The target is a DinB-like domain-containing protein from Bacillales.

Target sequence: MKGGFVMQDYSFVWNQYDMIRGMFLEGLSKTSEQEAEIVPAGFKNNIHWNIGHILLTQDYLLFGPAEMKCPPSYAALFSPGTKPADWQGDVPSIEELAAQLKEQHARVKEQLQTKLNDPLPKPFQLGDKGVMNTYGEMMVFTLFHEGMHIGTISALRKAIAHSNA

Starting minibinder: MTEKEKKEALKRQKKSIKEYLKEVNPDVPKEKMKRQHEAIDNAKNYKEYVKAFGKIFKSLPKSDPRRVLLGF

Folding the sequences together gives this model.
Amino acid sequence: MKGGFVMQDYSFVWNQYDMIRGMFLEGLSKTSEQEAEIVPAGFKNNIHWNIGHILLTQDYLLFGPAEMKCPPSYAALFSPGTKPADWQGDVPSIEELAAQLKEQHARVKEQLQTKLNDPLPKPFQLGDKGVMNTYGEMMVFTLFHEGMHIGTISALRKAIAHSNA
Amino acid sequence: MTEKEKKEALKRQKKSIKEYLKEVNPDVPKEKMKRQHEAIDNAKNYKEYVKAFGKIFKSLPKSDPRRVLLGF
């Protein structure tokens, strides 16, 4: 290894990001406010929470709390350890969250398109699972994380439909 | 929600968030963690709680472990 980190070809990342965010926003456009609020049996959160969690987490992981654009109040709504049952007002609508997700999508591409091989300010340790050293590694992780929560939203939809059947 | 239900929900949320803060930043100095927990505990209502946690969240180092972000 010369010069620190091994340079990687991350050219695939932006196409993947476009596809993943595109699928997410399309599904979101078909989600009613009523559907988004339901916490079905076996779940601790709802579709609304998962939308906000995706937005908050990606901004935080890529930009950190000082440079992220997501409002600081969203941490109390969408961080791990929060849940919709505890919300008491001032929760952004899913339409508002969708607009913020579109803005985030454009901003992430604009700000990081030439930085994926750059080191993070500090290595990010994911518990005992491993470490991420570059924006590219972090970006790939955020795509996985978004996909995982899109899958959770899909499961929530099925659970809601089953309880209504 | 009733006022009683709001108060109970806030108590639960405070407990949950304090546990989260310990998990994501286990190496934070004990005095800093104590001040963060006190700021959360001193919030009299939901609005004050949201502000208090928001300030704590903004002050977290970017590189803090966030293993609970893969949560349920």

Every structure and binding outcome here is a computed prediction rather than a measurement.

## Variant 1: K62E

The binder's Lys62, in helix 4, hydrogen-bonds to the backbone of target Leu62 and rests against Phe63, Gly64 and Pro121. Would we regret ordering K62E? Not really; predicted binding is about the same, and the starting sequence remains the working design. Glu62 only grazes the target, so the lysine's contacts seem dispensable here.

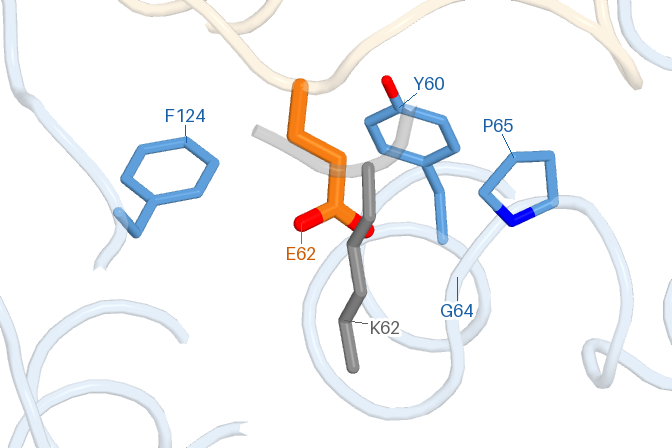
K62E near target Tyr60, Gly64, Pro65 and Phe124, with the old side chain overlaid in gray, the new one orange and target residues blue. Here and below, any dashes link polar atoms that lie close in one sampled model; the discussion ignores those that don't recur across predictions.

## Variant 2: G54A

In binder helix 3, Gly54 hardly reaches target Pro72. Is G54A harmful or helpful to the complex? Helpful, by prediction, and we keep it. Ala54 packs against that proline, although binder Leu70 loses target Met148. The added methyl probably fills a small gap and may steady the helix.

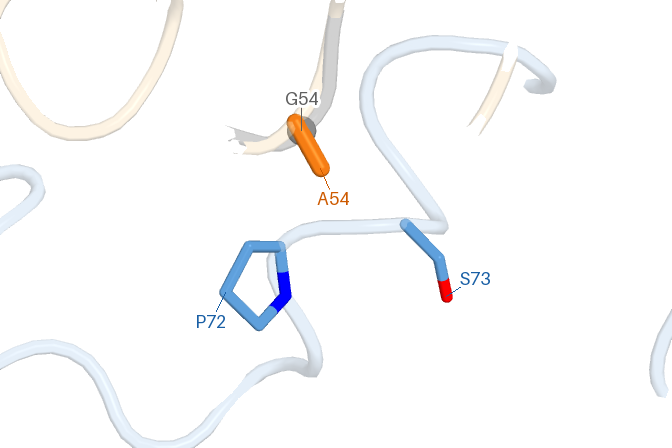
G54A beside target Pro72 and Ser73.

## Variant 3: S16R/F53Y/S63A/P65Q

Binder Ser16 hydrogen-bonds to target Gly81's backbone, and binder Phe53 covers target Ala75 and Ala76. Target Phe124 meets binder Pro65 and, faintly, Ser63. Does S16R/F53Y/S63A/P65Q strengthen binding? Yes, modelled binding improves, and all four changes enter the working design.

Arg16 keeps the hydrogen bond, adds a salt bridge to target Asp86 and lies against target Lys83 despite their like charges. Tyr53 covers the same alanines, Ala63 meets target Lys122 and Phe124, and Gln65 hydrogen-bonds to target Tyr60. The new polar contacts plausibly help, but no single change can take the credit.

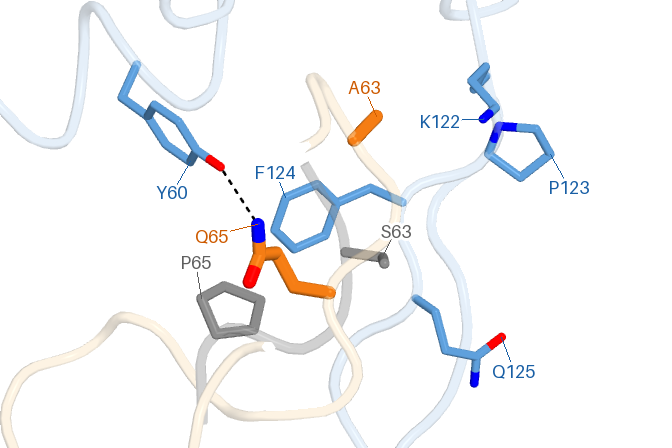
P65Q and S63A near target Tyr60, Lys122 and Phe124, with the old binder laid onto the new pose.

## Variant 4: Q13M/M33L/Y46F

Binder Gln13 hydrogen-bonds to target Gly81's backbone and touches Thr82 and Asp86. The binder's Met33 has no steady target partner, while its Tyr46 lies against target Trp87 and Gln88. Does Q13M/M33L/Y46F make the binder less effective? Yes, far less in the prediction, so we drop it. No reliable bound arrangement emerges, leaving no contacts to single out a cause.

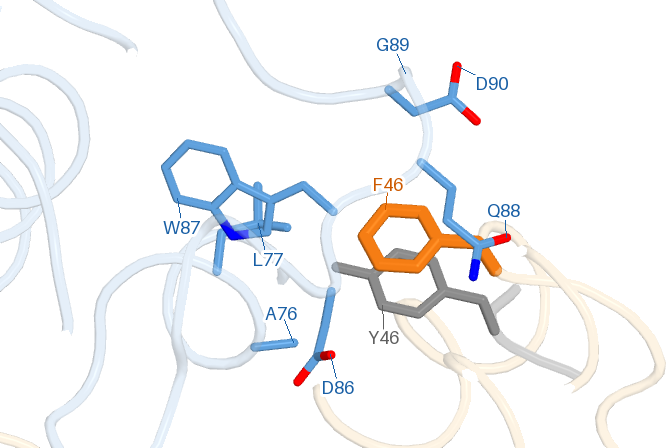
Y46F near target Leu77, Trp87 and Gln88.

## Variant 5: R12H/Y20K/K62T/F72K

Binder Arg12 and Lys62 form salt bridges with target Asp86 and Glu67, respectively, while binder Tyr20 and Phe72 rest on target Pro80 and Met148. Does R12H/Y20K/K62T/F72K hurt binding? Yes, predicted binding weakens, and the working design stands. The binder shifts, and all four new residues make faint or no steady contact. Losing both charge pairing and aromatic packing probably contributes.

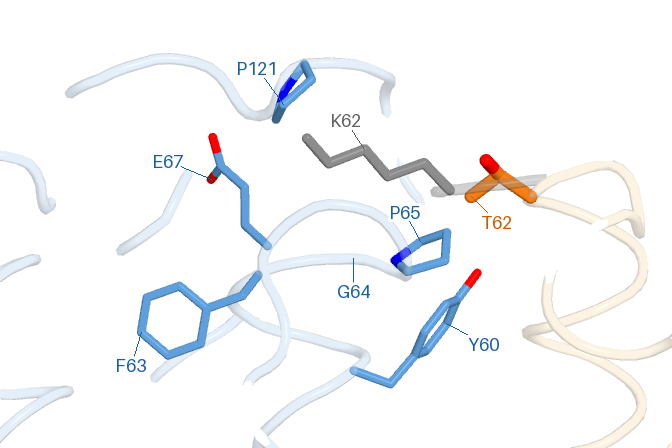
K62T near target Tyr60, Gly64, Glu67 and Pro121.

## Variant 6: Y46F/Y49R/L69F

The binder's Tyr46 meets target Trp87 and Gln88, its Tyr49 brushes target Ala76, and its Leu69 leans on target Tyr60. True or false: Y46F/Y49R/L69F strengthens binding. False; computed binding is far weaker, and we discard it. The binder cannot be placed with confidence. Y46F has now appeared in two large setbacks, though never alone.

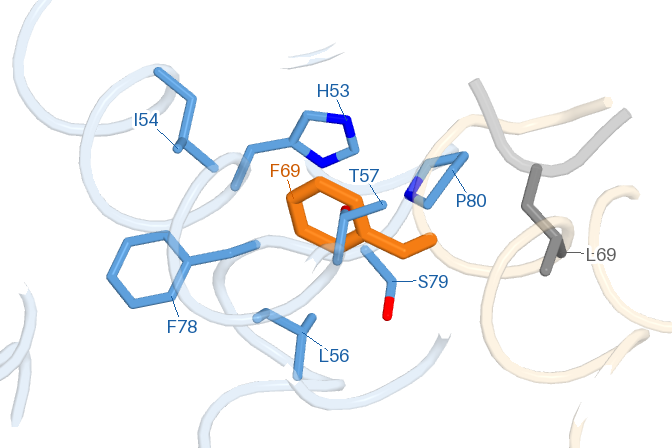
L69F, overlaid on the earlier pose, near target His53, Leu56 and Thr57.

## Variant 7: K62E

Binder Lys62 now pairs with target Glu67 and touches Gly64 and Pro121. Would we regret ordering K62E in this setting? Probably; predicted binding worsens, so lysine stays. Glu62 makes only glancing contacts, the pose shifts, and binder Arg12 loses target Asp86. Unlike in the first variant, there is a salt bridge at position 62 to lose, which may explain the difference.

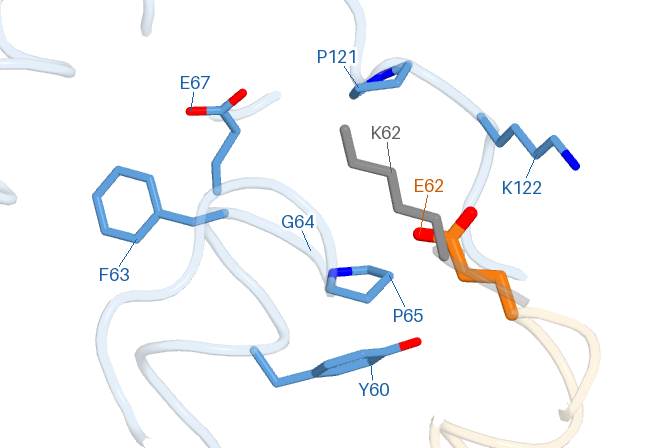
K62E near target Tyr60, Pro65, Glu67 and Lys122.

## Variant 8: Y46F

Y46F removes just the hydroxyl from the binder ring that lies against target Trp87 and Gln88. Is that harmful or helpful? Very harmful, by prediction, and tyrosine stays. No dependable complex is found. This change could account for the setbacks in variants 4 and 6, but the contacts do not explain why the hydroxyl matters here.

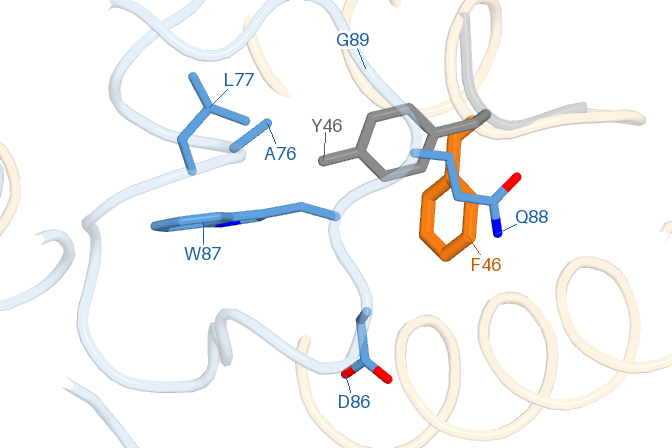
Y46F, overlaid on the earlier pose, beside target Trp87 and Gln88.

## Variant 9: Y20F/Y46A/Q65Y

Binder Tyr20 rests on target Pro80, binder Tyr46 on target Trp87 and Gln88, and binder Gln65 hydrogen-bonds to target Tyr60. Does Y20F/Y46A/Q65Y strengthen binding? No, it is predicted to be much weaker, and we keep none of these changes. The binder's placement becomes uncertain. Removing the ring at 46 is a plausible cause, but it is not isolated.

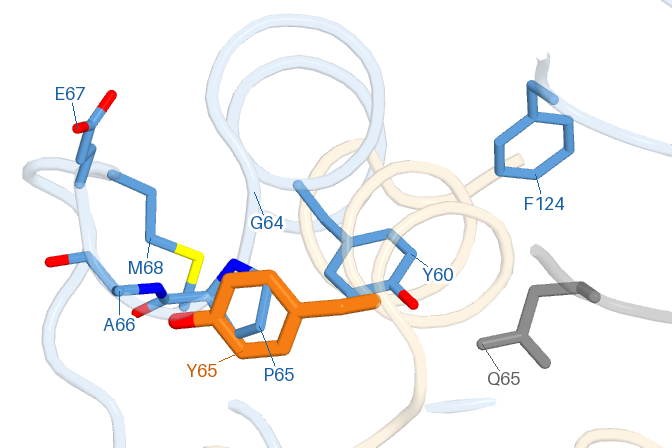
Q65Y, overlaid on the earlier pose, near target Tyr60, Pro65 and Phe124.

## Variant 10: F72L

The binder's terminal Phe72 touches target Met148. Does F72L make the binder less effective? No, it is predicted to be about equally effective, and the working design stays. Leu72 finds no steady partner, suggesting that this contact contributes little.

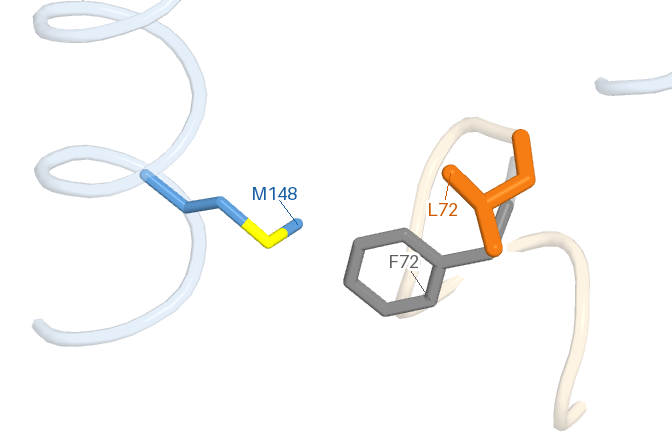
F72L with target Met148.

## Variant 11: Y20W

Binder Tyr20 sets its ring against target Pro80. Does Y20W hurt binding? Yes, badly in the prediction, so we retain tyrosine. There is no trustworthy pose to inspect, but tryptophan may be too bulky beside this target loop.

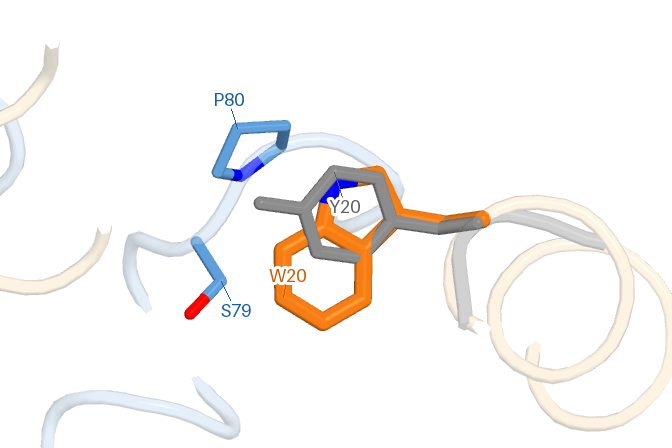
Y20W, overlaid on the earlier pose, near target Ser79 and Pro80.

## Variant 12: E23K/Y46F/K62E

The binder's Glu23 has no steady target contact, its Tyr46 meets target Trp87 and Gln88, and its Lys62 pairs with target Glu67. True or false: E23K/Y46F/K62E strengthens binding. True; predicted binding improves greatly, and this becomes the working design.

The pose shifts. Phe46 adds target Leu77 to its partners, while Glu62 touches target Pro65 and makes a backbone hydrogen bond to Tyr60. Binder Arg66 gains target Tyr60 and Phe124, although some contacts go, including binder Arg16's hydrogen bond.

Y46F and K62E each hurt alone, so their value evidently depends on context. Lys23 has no steady target contact either; it may act through overall charge, or the other two changes may suit the new pose only together.

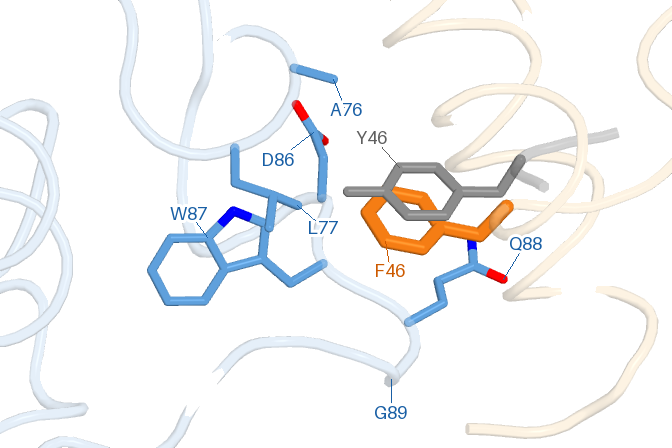
Y46F among target Leu77, Trp87 and Gln88.

## Variant 13: Q13M

Binder Gln13 now lies against target Asp86 without its earlier hydrogen bond. Would we regret ordering Q13M? No, it improves predicted binding, and we carry it forward. Met13 touches the same aspartate, and binder Arg16 regains its bond to target Gly81's backbone. Methionine may better suit a position that now only packs.

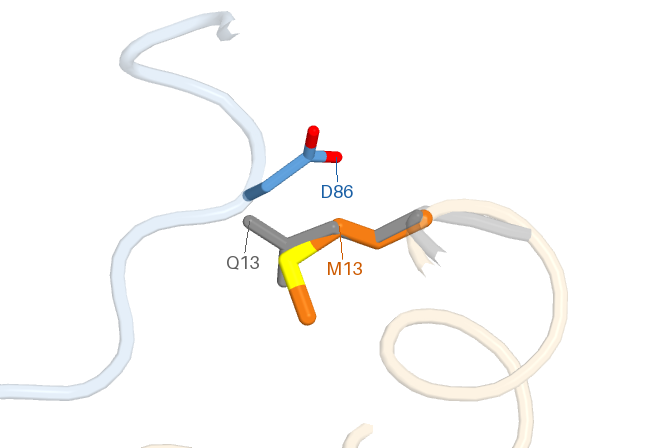
Q13M beside target Asp86.

## Variant 14: R16L

Binder Arg16 engages the target through Gly81's backbone, a salt bridge to Asp86 and packing along Lys83. Is R16L harmful or helpful? Strongly harmful to modelled binding, so arginine stays. Leu16 merely grazes target Lys83, and binder Ile17 loses target Thr82. The likely reason is that a shorter, nonpolar side chain can replace neither polar interaction.

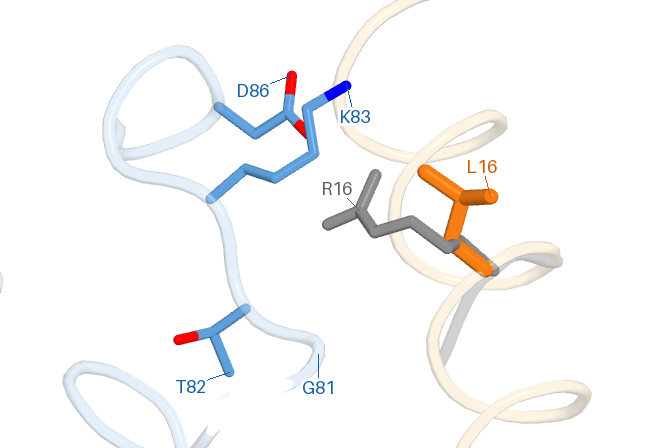
R16L near target Gly81, Thr82, Lys83 and Asp86.

## Variant 15: E62L

Binder Glu62 rests on target Pro65 and makes a backbone hydrogen bond to target Tyr60. Does E62L strengthen binding? No, predicted binding falls sharply, and glutamate stays. Leu62 keeps the bond but packs against the tyrosine instead of the proline, while binder Tyr20 loses a hydrogen bond to target Pro80's backbone. These modest differences do not readily explain so large a drop.

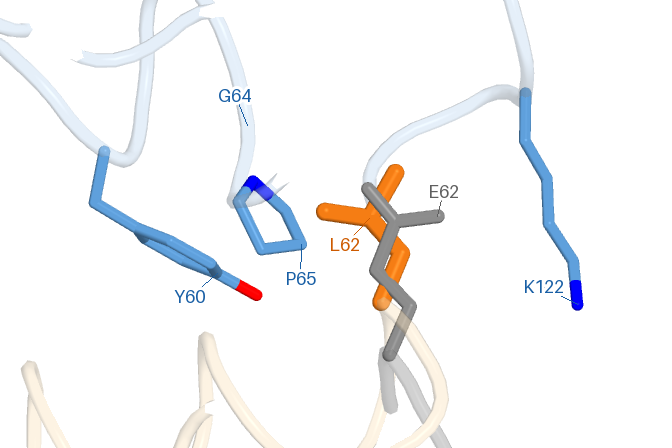
E62L near target Tyr60, Gly64, Pro65 and Lys122.

## Variant 16: R16Y/K58L/V68A/L69F

The binder's Arg16 links target Gly81 and Asp86, and its Lys58 touches target Pro72. Its Val68 skims target Ser79 and Pro80, and its Leu69 meets target Leu56 and Tyr60. Does R16Y/K58L/V68A/L69F make the binder less effective? Yes, far less by prediction, and we set it aside. No convincing pose emerges. Losing Arg16 is a reasonable suspect given R16L, though the other changes may contribute.

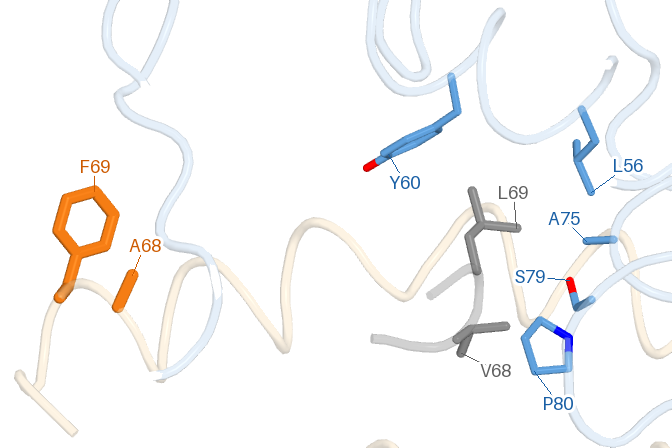
L69F and V68A, overlaid on the earlier pose, near target Leu56, Tyr60, Ser79 and Pro80.

## What does this target want?

The best design is variant 13, carrying Q13M/S16R/E23K/Y46F/F53Y/G54A/K62E/S63A/P65Q. It has a confidently modelled interface and is predicted to bind far better than the start.

Final sequence: MTEKEKKEALKRMKKRIKEYLKKVNPDVPKEKMKRQHEAIDNAKNFKEYVKAYAKIFKSLPEADQRRVLLGF

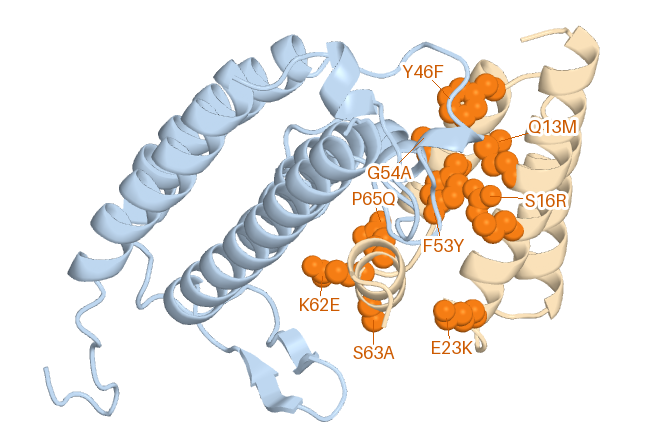
The final complex, with the target pale blue, the binder pale orange and side chains that differ from the start as orange spheres.

In binder helix 1, the predictions favor arginine at 16 to reach target Gly81 and Asp86, methionine beside it at 13, and tyrosine at 20 against target Pro80. In helix 3, they favor an aromatic ring at 46 against target Trp87 and Gln88, and alanine over glycine at 54 against target Pro72. Around target Tyr60, the favored arrangement combines packing from binder Phe57, Arg66 and Leu69 with hydrogen bonds from binder Gln65 and the backbone of Glu62.

The predictions argue against leucine at binder positions 16 or 62 and tryptophan at 20. They favor Phe46 and Glu62 when introduced together with Lys23, but neither one alone.